Mutational analysis of a helical minibinder against YvqF

A surface rich in glycine poses a particular chemical problem: it offers few side chains to grip, and its exposed backbone groups need hydrogen-bond partners once water is displaced. The site considered here, on the cell wall-active antibiotic response 4TMS protein YvqF from Actinomycetes, combined glycine-rich loops with hydrophobic side chains and strands bearing charged residues. Every structure and binding outcome described below came from computation, not from measurement.

The target sequence, possibly a single domain of the protein, was: MGFFSMSTTGSTSRHLALLGGLRRSGTWEVPPRLQVFAAVGGADLDLTQATLPPVTEITKISLVGGLRVRVPAHVRVEVEGFSLVGPRPSSPVGPAAGPDVPVVRLRAYGAFGGVAVVTS

The starting minibinder, 72 residues long, was: SMMQIKILEDSLELLFASKAYLKSELKSAKKEQKKNGSKEVDELIKELEQGISNTDFTIEQTKYYLEYVKNN

Modelled complex:
């Protein structure tokens, strides 16, 4: 049995799941703030075909599960957070900050899971 | 540690059980689609497939962490 819900309040979209996490790809509009909460669940987000606002903040909080984000090369990624086990890339990733450079800020917290940024 | 291993193994058992439930529901929804297709049934199928995909990603990650903890 898996439970999840997605709710949007203003500029924030919140995905709640006890198990399973969130996986998104293809063409989609990324909200300025995306929050993923789970007990056992990560987030696997492909932003390469997505529509991005100037600043995107993605937060993942779970006991088990990491945050994996695939981004276009022109997007700047900034990583924050903590996990006991899991990868943590050097931050920032991608181009220097600038007025025409979209920024994706990743914040990931948990015991088992980290952050992986894949550039394409 | 043995506690880390138990947490991860229990997490995998929960994920497999959740996936089995979702697959059973998907099978039922696909049968309903053949008999009496509707927009509601099509949307249910899409949601179940998404849930299985989300669960599969987490299973893969949890297996990775379990192997890491066992070897370190």
């Amino acid at each position: 049995m898996g439970f999840f819900s997605m709710s949007t309040t203003g500029s924030t979209s919140r995905h709640l799941a006890l198990l399973g996490g969130l996986r998104r790809s293809g063409t989609w509009e990324v909200p300025p703030r995306l929050q993923v909460f789970a007990a056992v669940g990560g987030a696997d987000l492909d932003l390469t075909q997505a529509t991005l606002p100037p600043v995107t903040e993605i937060t993942k909080i779970s006991l088990v599960g990491g945050l994996r984000v695939r981004v276009p090369a022109h997007v700047r990624v900034e990583v924050e957070g903590f996990s006991l086990v899991g990868p943590r890339p050097s931050s920032p990733v991608g181009p220097a900050a600038g007025p025409d450079v979209p920024v994706v800020r990743l914040r990931a917290y948990g015991a088992f899971g980290g952050v992986a940024v894949v550039t394409s | 540690s043995m506690m880390q291993i138990k947490i991860l193994e229990d997490s995998l058992e929960l994920l497999f059980a959740s996936k089995a439930y979702l697959k059973s529901e998907l099978k039922s929804a696909k049968k309903e689609q053949k008999k009496n297709g509707s927009k509601e049934v099509d949307e249910l199928i899409k949601e179940l497939e998404q849930g299985i995909s989300n669960t599969d990603f987490t299973i893969e990650q949890t297996k990775y962490y379990l192997e890491y903890v066992k070897n370190n």

On binder helix 1, L8, S11, L14 and L15 lay against a hydrophobic surface formed by target L19, V40, V64 and F112. On helix 2, Q50, N54, T58 and Q61 hydrogen-bonded to the target backbone, and F57, Y65 and Y68 added aromatic packing. Each candidate was made by mutating the working design, the best binder sequence up to that point.

The first candidate, S11R, greatly decreased predicted affinity. Binder S11 had rested against target V40, whereas the arginine variant could not be placed reliably on the target. A long, charged side chain was probably hard to accommodate where a small one had met a hydrophobic surface.

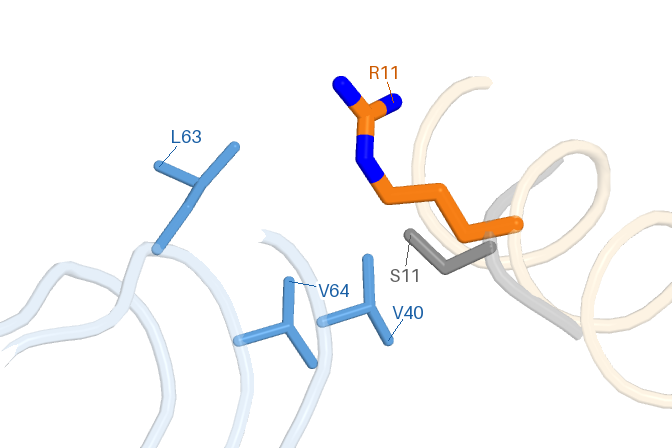
S11R is overlaid on the earlier design's pose, with the old side chain in gray, the new one in orange and target V40, L63 and V64 in blue. These views use one predicted model apiece and draw its polar contacts as dashes; the discussion ignores those that don't recur across predictions.

With Y68M, the modelled interaction became stronger, and this candidate became the working design. Methionine kept the contact that tyrosine had made with target V85, and binder Q50 gained one with target F4. A flexible, nonpolar side chain may have fitted the valine better than a rigid phenol ring.

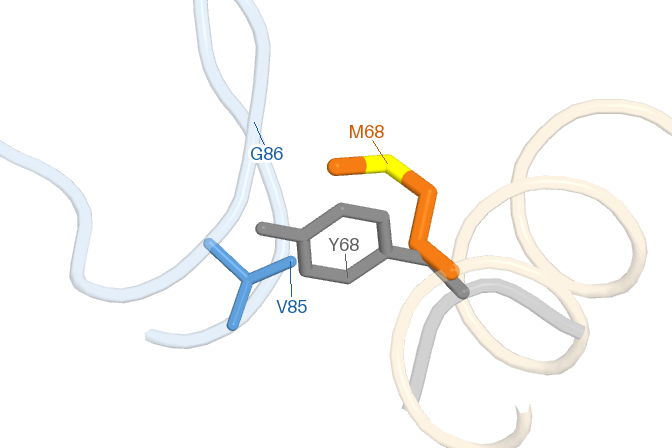
Y68M is shown with target V85 and G86.

Y21S and F57Y together made the modelled interaction much weaker. Binder Y21 had touched target M1, and F57 had lain across target R23, G42, A43, D44 and R68. No dependable binding mode remained. Either the lost ring at position 21 or the added hydroxyl at 57 could have been responsible.

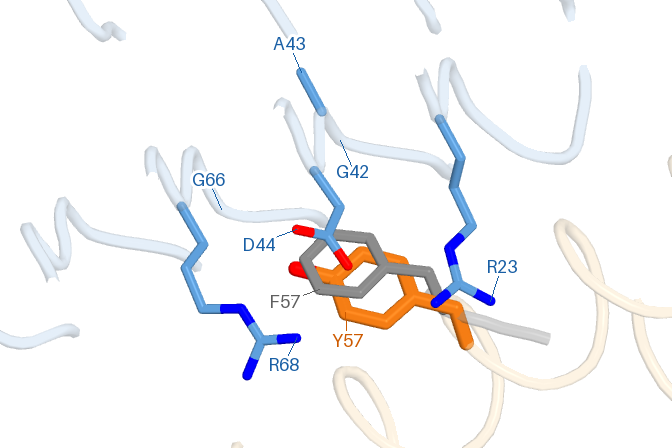
F57Y is shown with target R23, G42, A43, D44, G66 and R68.

Predicted affinity fell sharply with N54Y. Binder N54 had fitted against target G20, G21 and L22 while hydrogen-bonding to the backbone of G21 and R23. A compact amide can both donate and accept hydrogen bonds close to the helix. Tyrosine probably could not reproduce that geometry, and the variant's placement became uncertain.

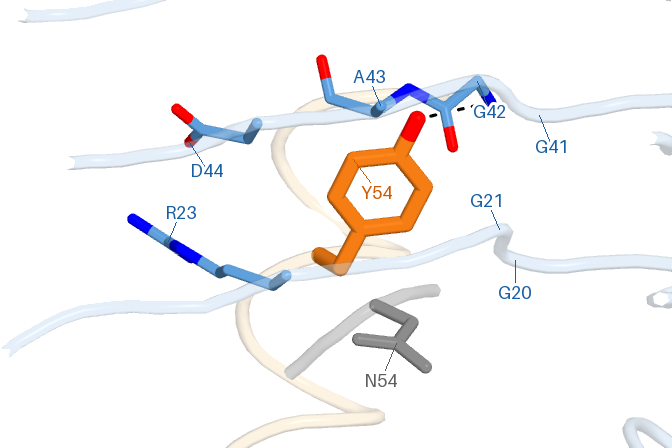
N54Y appears beside target residues including G20, G21 and R23.

F57E produced a large decrease in predicted affinity. The binder's phenylalanine had covered the target patch around G42 and A43, and no credible complex was obtained with glutamate. Although target R23 and R68 might seem to invite an acid, glutamate lacks a flat packing face and may also have been repelled by target D44.

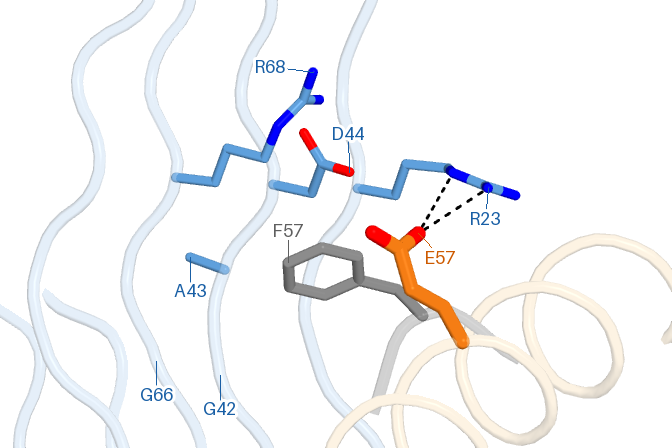
F57E is drawn with target R23, G42, A43, D44, G66 and R68.

The candidate combining F57W and Y65W had a far weaker modelled interaction. Binder F57 had occupied its patch, while Y65 had contacted target G65, F112 and G113 and hydrogen-bonded to the G66 backbone. The double mutant had no well-defined placement. The larger indole may have crowded either site, but the two effects could not be separated.

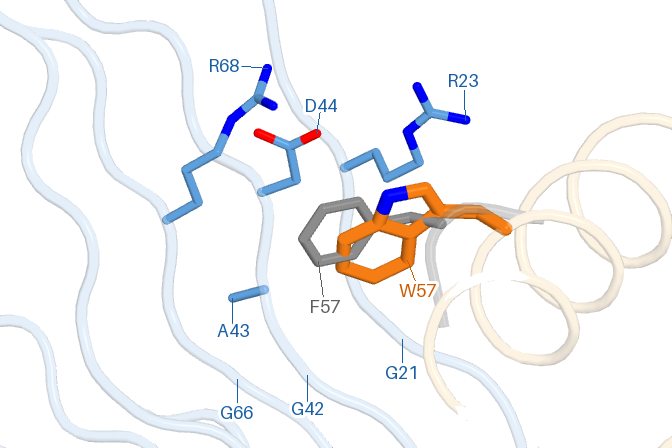
F57W is shown among target residues including G21, R23, D44 and R68.

When I7M was paired with F57H, predicted affinity decreased steeply. Binder I7 had only grazed target F112, whereas F57 had been broadly engaged. The smaller, more polar histidine was thus a plausible reason why no reliable complex emerged, although the methionine could not be excluded.

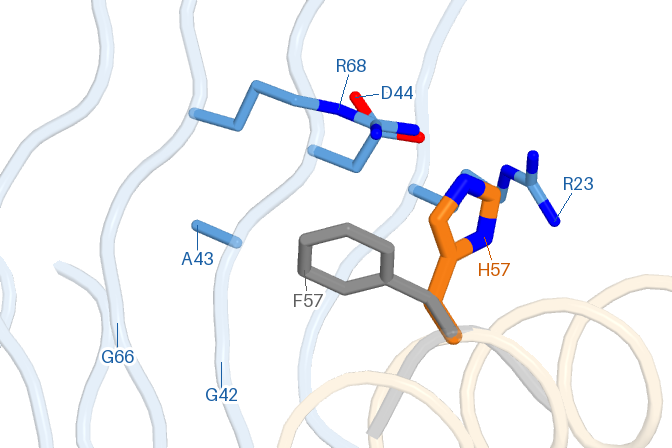
F57H is overlaid on the earlier design's pose, near target R23, G42, A43, D44, G66 and R68.

S53A weakened the modelled interaction greatly. Binder S53 had made only marginal contact with target R23, yet removing its hydroxyl left the binding mode unresolved. The contacts did not explain so large an effect.

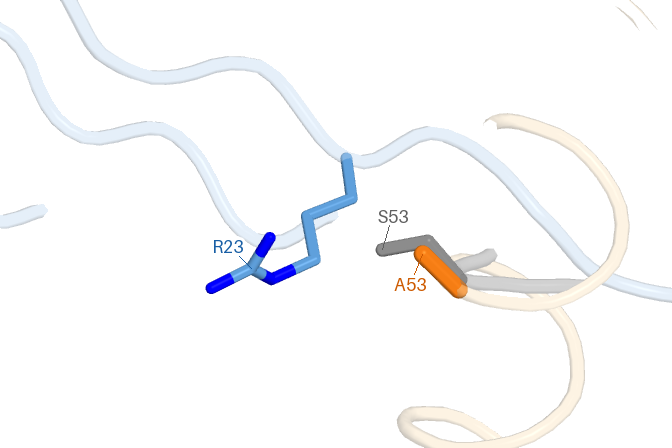
S53A is shown beside target R23.

With V69L, predicted affinity dropped far below that of the working design. Binder V69 had just brushed target F112, and the leucine variant could not be positioned with confidence. That light contact offered no clear explanation for the cost of a conservative mutation.

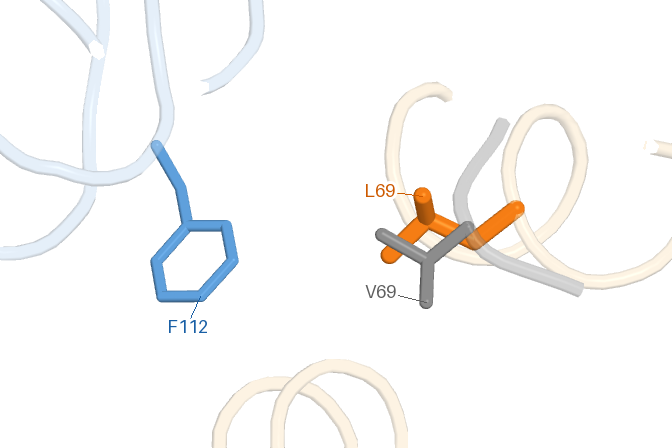
V69L is drawn with target F112.

L48V left predicted affinity essentially unchanged and was not carried forward. Binder L48 had scarcely reached target F3, and the shorter valine made no consistent target contact, suggesting that this contact contributed little at that stage.

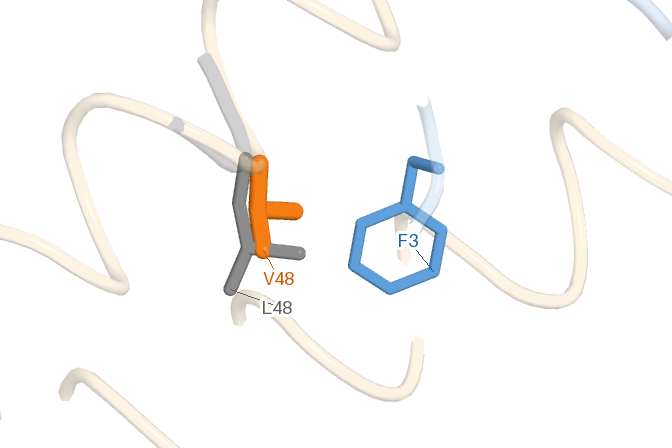
L48V appears with target F3.

The modelled interaction became much weaker with F57N. The ring's contacts with target R23, G42, A43, D44 and R68 gave way to an uncertain placement. Since a neutral amide fared as poorly as glutamate, lost packing seemed a likelier common cause than charge alone.

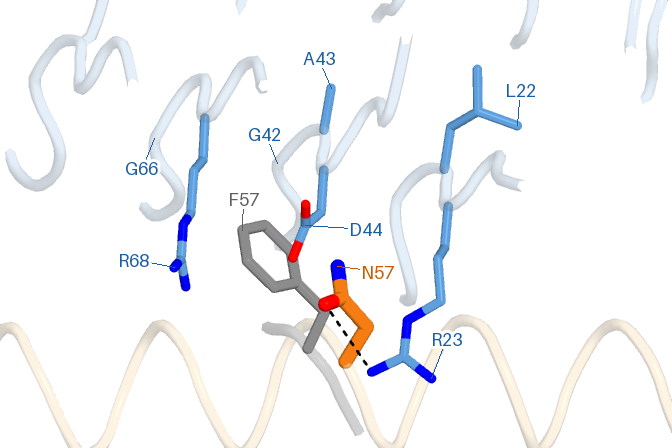
F57N is shown among target residues including L22, R23, D44 and R68.

L8D and Q50N jointly caused a large decrease in predicted affinity. Binder L8 had nestled against target V64 and F112, while Q50 had touched target F4 and bonded to the R23 backbone. No trustworthy complex resulted. Burying a carboxylate among hydrophobic groups, shortening the amide's reach, or both could have accounted for this.

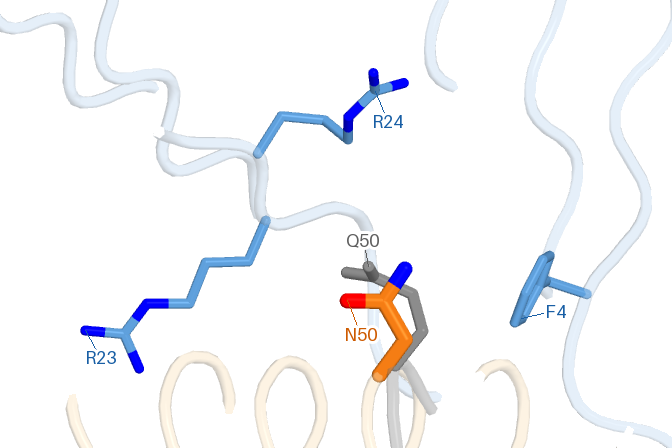
Q50N is overlaid on the earlier design's pose, with target F4, R23 and R24.

S18H increased predicted affinity and was carried forward. Binder S18 had hardly reached target L19, whereas histidine packed against both L19 and F3 of the target. The ring apparently bridged a gap that serine was too short to fill.

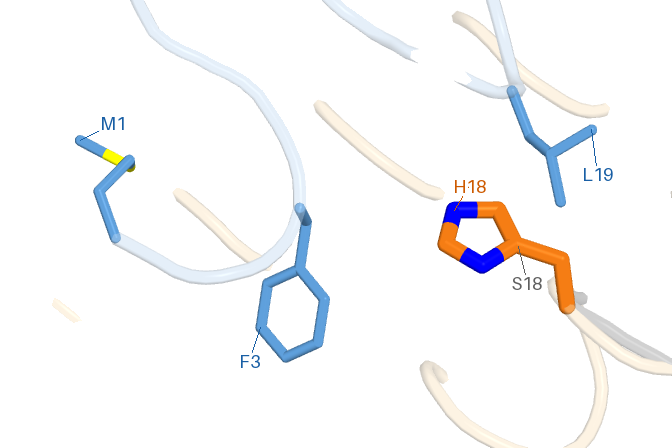
S18H is drawn with target M1, F3 and L19.

The modelled interaction grew stronger with E47A, which joined the working design. Binder E47 had lain against target M1, and alanine instead met target F3. A methyl group probably suited these nonpolar neighbours better than a carboxylate, and alanine's preference for helices may also have helped.

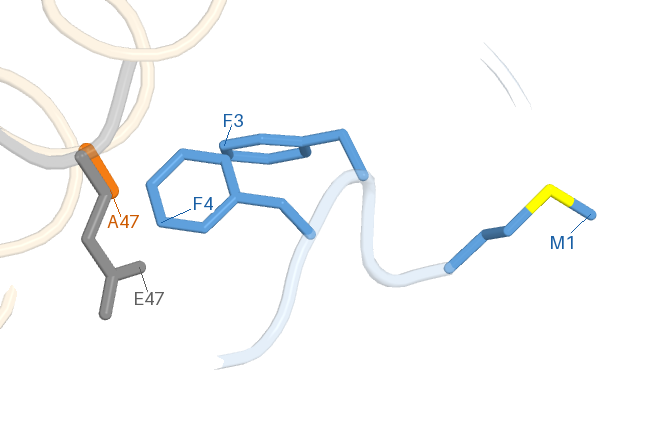
E47A is shown with target M1, F3 and F4.

D56E made no appreciable difference to the modelled interaction, and the working design kept aspartate. Neither side chain had a persistent target contact, so an extra methylene with the same charge presumably altered little.

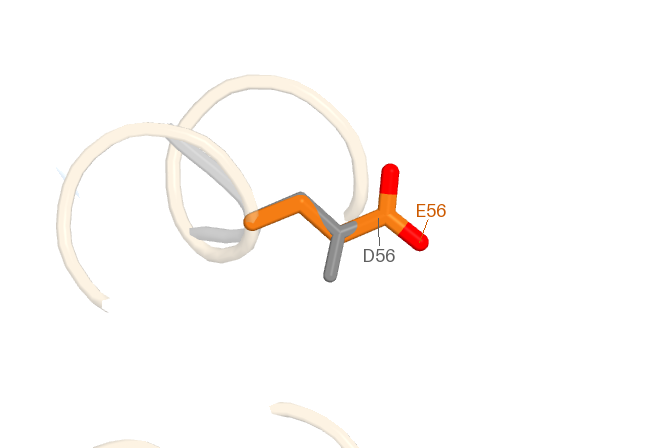
D56E is shown with no target residue near enough to be drawn.

Combining G51R with N54L lowered predicted affinity greatly. Binder G51 had lightly touched target F4, and N54 had bonded to the backbone of target G21 and R23. The variant lacked a convincing binding mode. Leucine has no side-chain hydrogen-bonding groups, and arginine adds considerable bulk, so either mutation might have disrupted the fit.

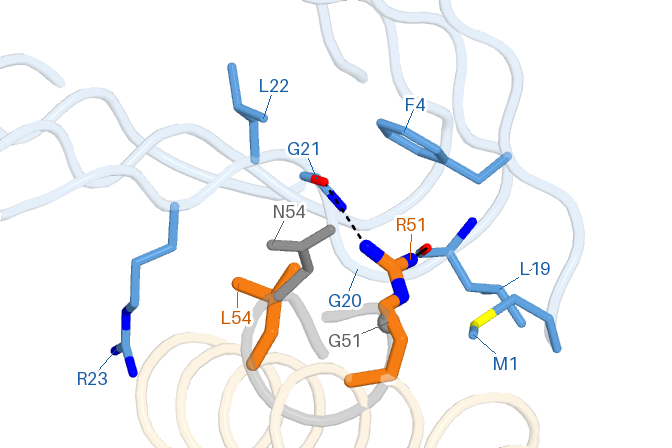
N54L and G51R appear with target residues including F4, G20, G21, L22 and R23.

Q4V made the modelled interaction far weaker. Valine still contacted target F112, as glutamine had, but binder Y65 lost its packing on target G65 and its hydrogen bond to the G66 backbone. A salt bridge also appeared between binder E60 and target R68. These distant changes suggested a shifted interface, although they did not fully explain the loss.

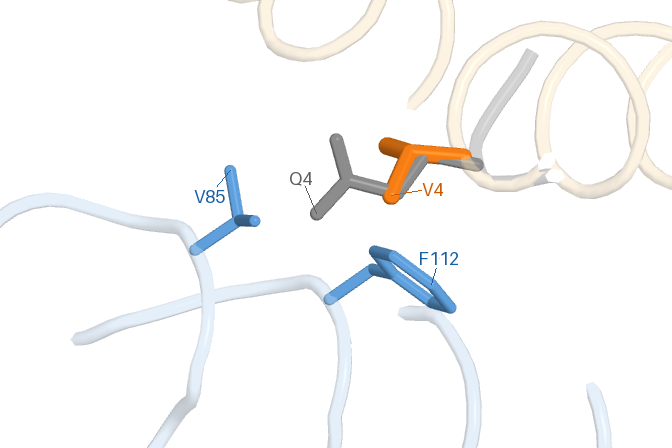
Q4V is drawn with target V85 and F112.

With Q61N and Y65M together, predicted affinity increased, and both entered the working design. Binder N61 kept the hydrogen bond to the target G66 backbone but not glutamine's packing there. Binder M65 stayed against target F112 and G113, giving up tyrosine's contact with G65 and its backbone bonds to G66 and G113. Elsewhere, binder S11 reached target V64, binder E60 formed a salt bridge with target R68, and binder N54 lost contact with target G20. The smaller side chains may have let the helices settle more favourably, but neither mutation could be credited alone.

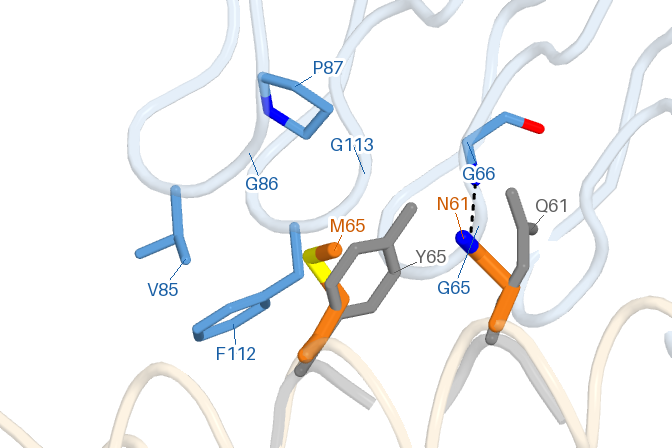
Y65M and Q61N are shown with target residues including G65, G66, F112 and G113.

Q4E together with M65Q sharply decreased predicted affinity. Binder position 4 still lay against target F112, while Q65 kept only target G113 and lost F112. Binder L44 gained a contact with target M1. The target's phenylalanine thus acquired a charged neighbour and lost a nonpolar one, either of which could have been costly.

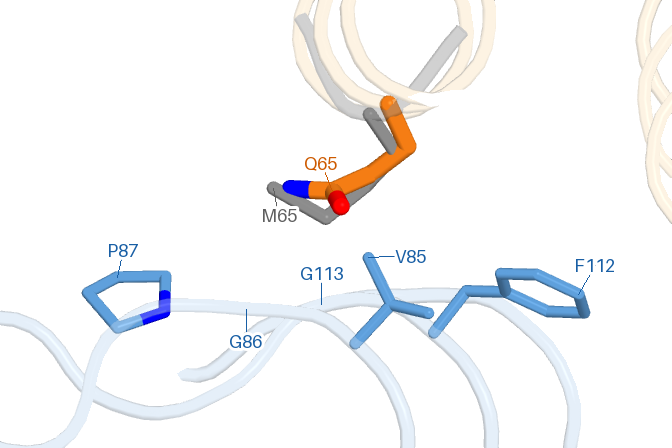
M65Q appears with target V85, G86, P87, F112 and G113.

The best design overall carried S18H, E47A, Q61N, Y65M and Y68M. Its predicted affinity was far higher than that of the starting design, and its interface was modelled with confidence.

Its sequence was: SMMQIKILEDSLELLFAHKAYLKSELKSAKKEQKKNGSKEVDELIKALEQGISNTDFTIENTKYMLEMVKNN

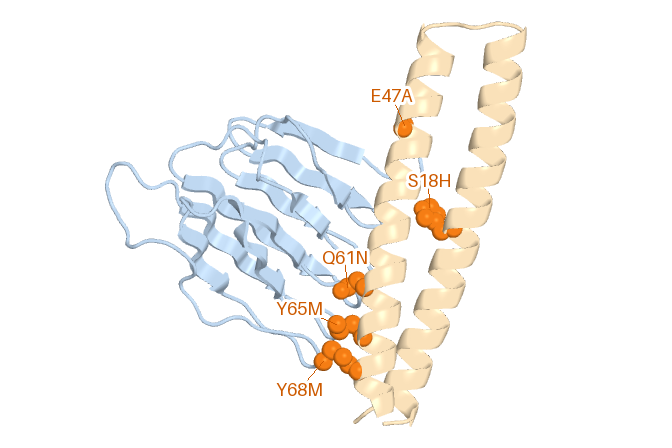
The whole final complex is shown with the target in pale blue, the binder in pale orange and the side chains that differ from the start as orange spheres.

Taken together, the predictions favoured a binder whose second helix met the target backbone with neutral polar side chains: Q50 at target R23, N54 at G21 and R23, T58 at G20 and G42, and N61 at G66. Both candidates that replaced N54 fared much worse, whereas the role of T58 was inferred from contacts alone. Among these residues, phenylalanine was preferred at binder position 57, covering target R23, G42, A43, D44 and R68. Polar replacements were costly on their own, and other aromatic rings also did poorly, though they were tested only alongside second mutations.

Around this centre, the predictions favoured modest side chains matched to the target's hydrophobic groups: histidine at binder position 18 against target L19, alanine at 47 against target F3, and methionine at 65, introduced with N61, against target F112. Methionine was also preferred at 68, although binder V69 made the contact with target V85 in the final model. The salt bridge from binder E60 to target R68 accompanied both a gain and a loss, so it was no guide by itself.

The predictions argued against placing charge near target V40, V64 and F112, most directly at binder position 11, and against bulk or lost hydrogen bonding at position 54. They also favoured retaining binder Q4, S53 and V69, where sparse contacts concealed a marked sensitivity to the mutations tried.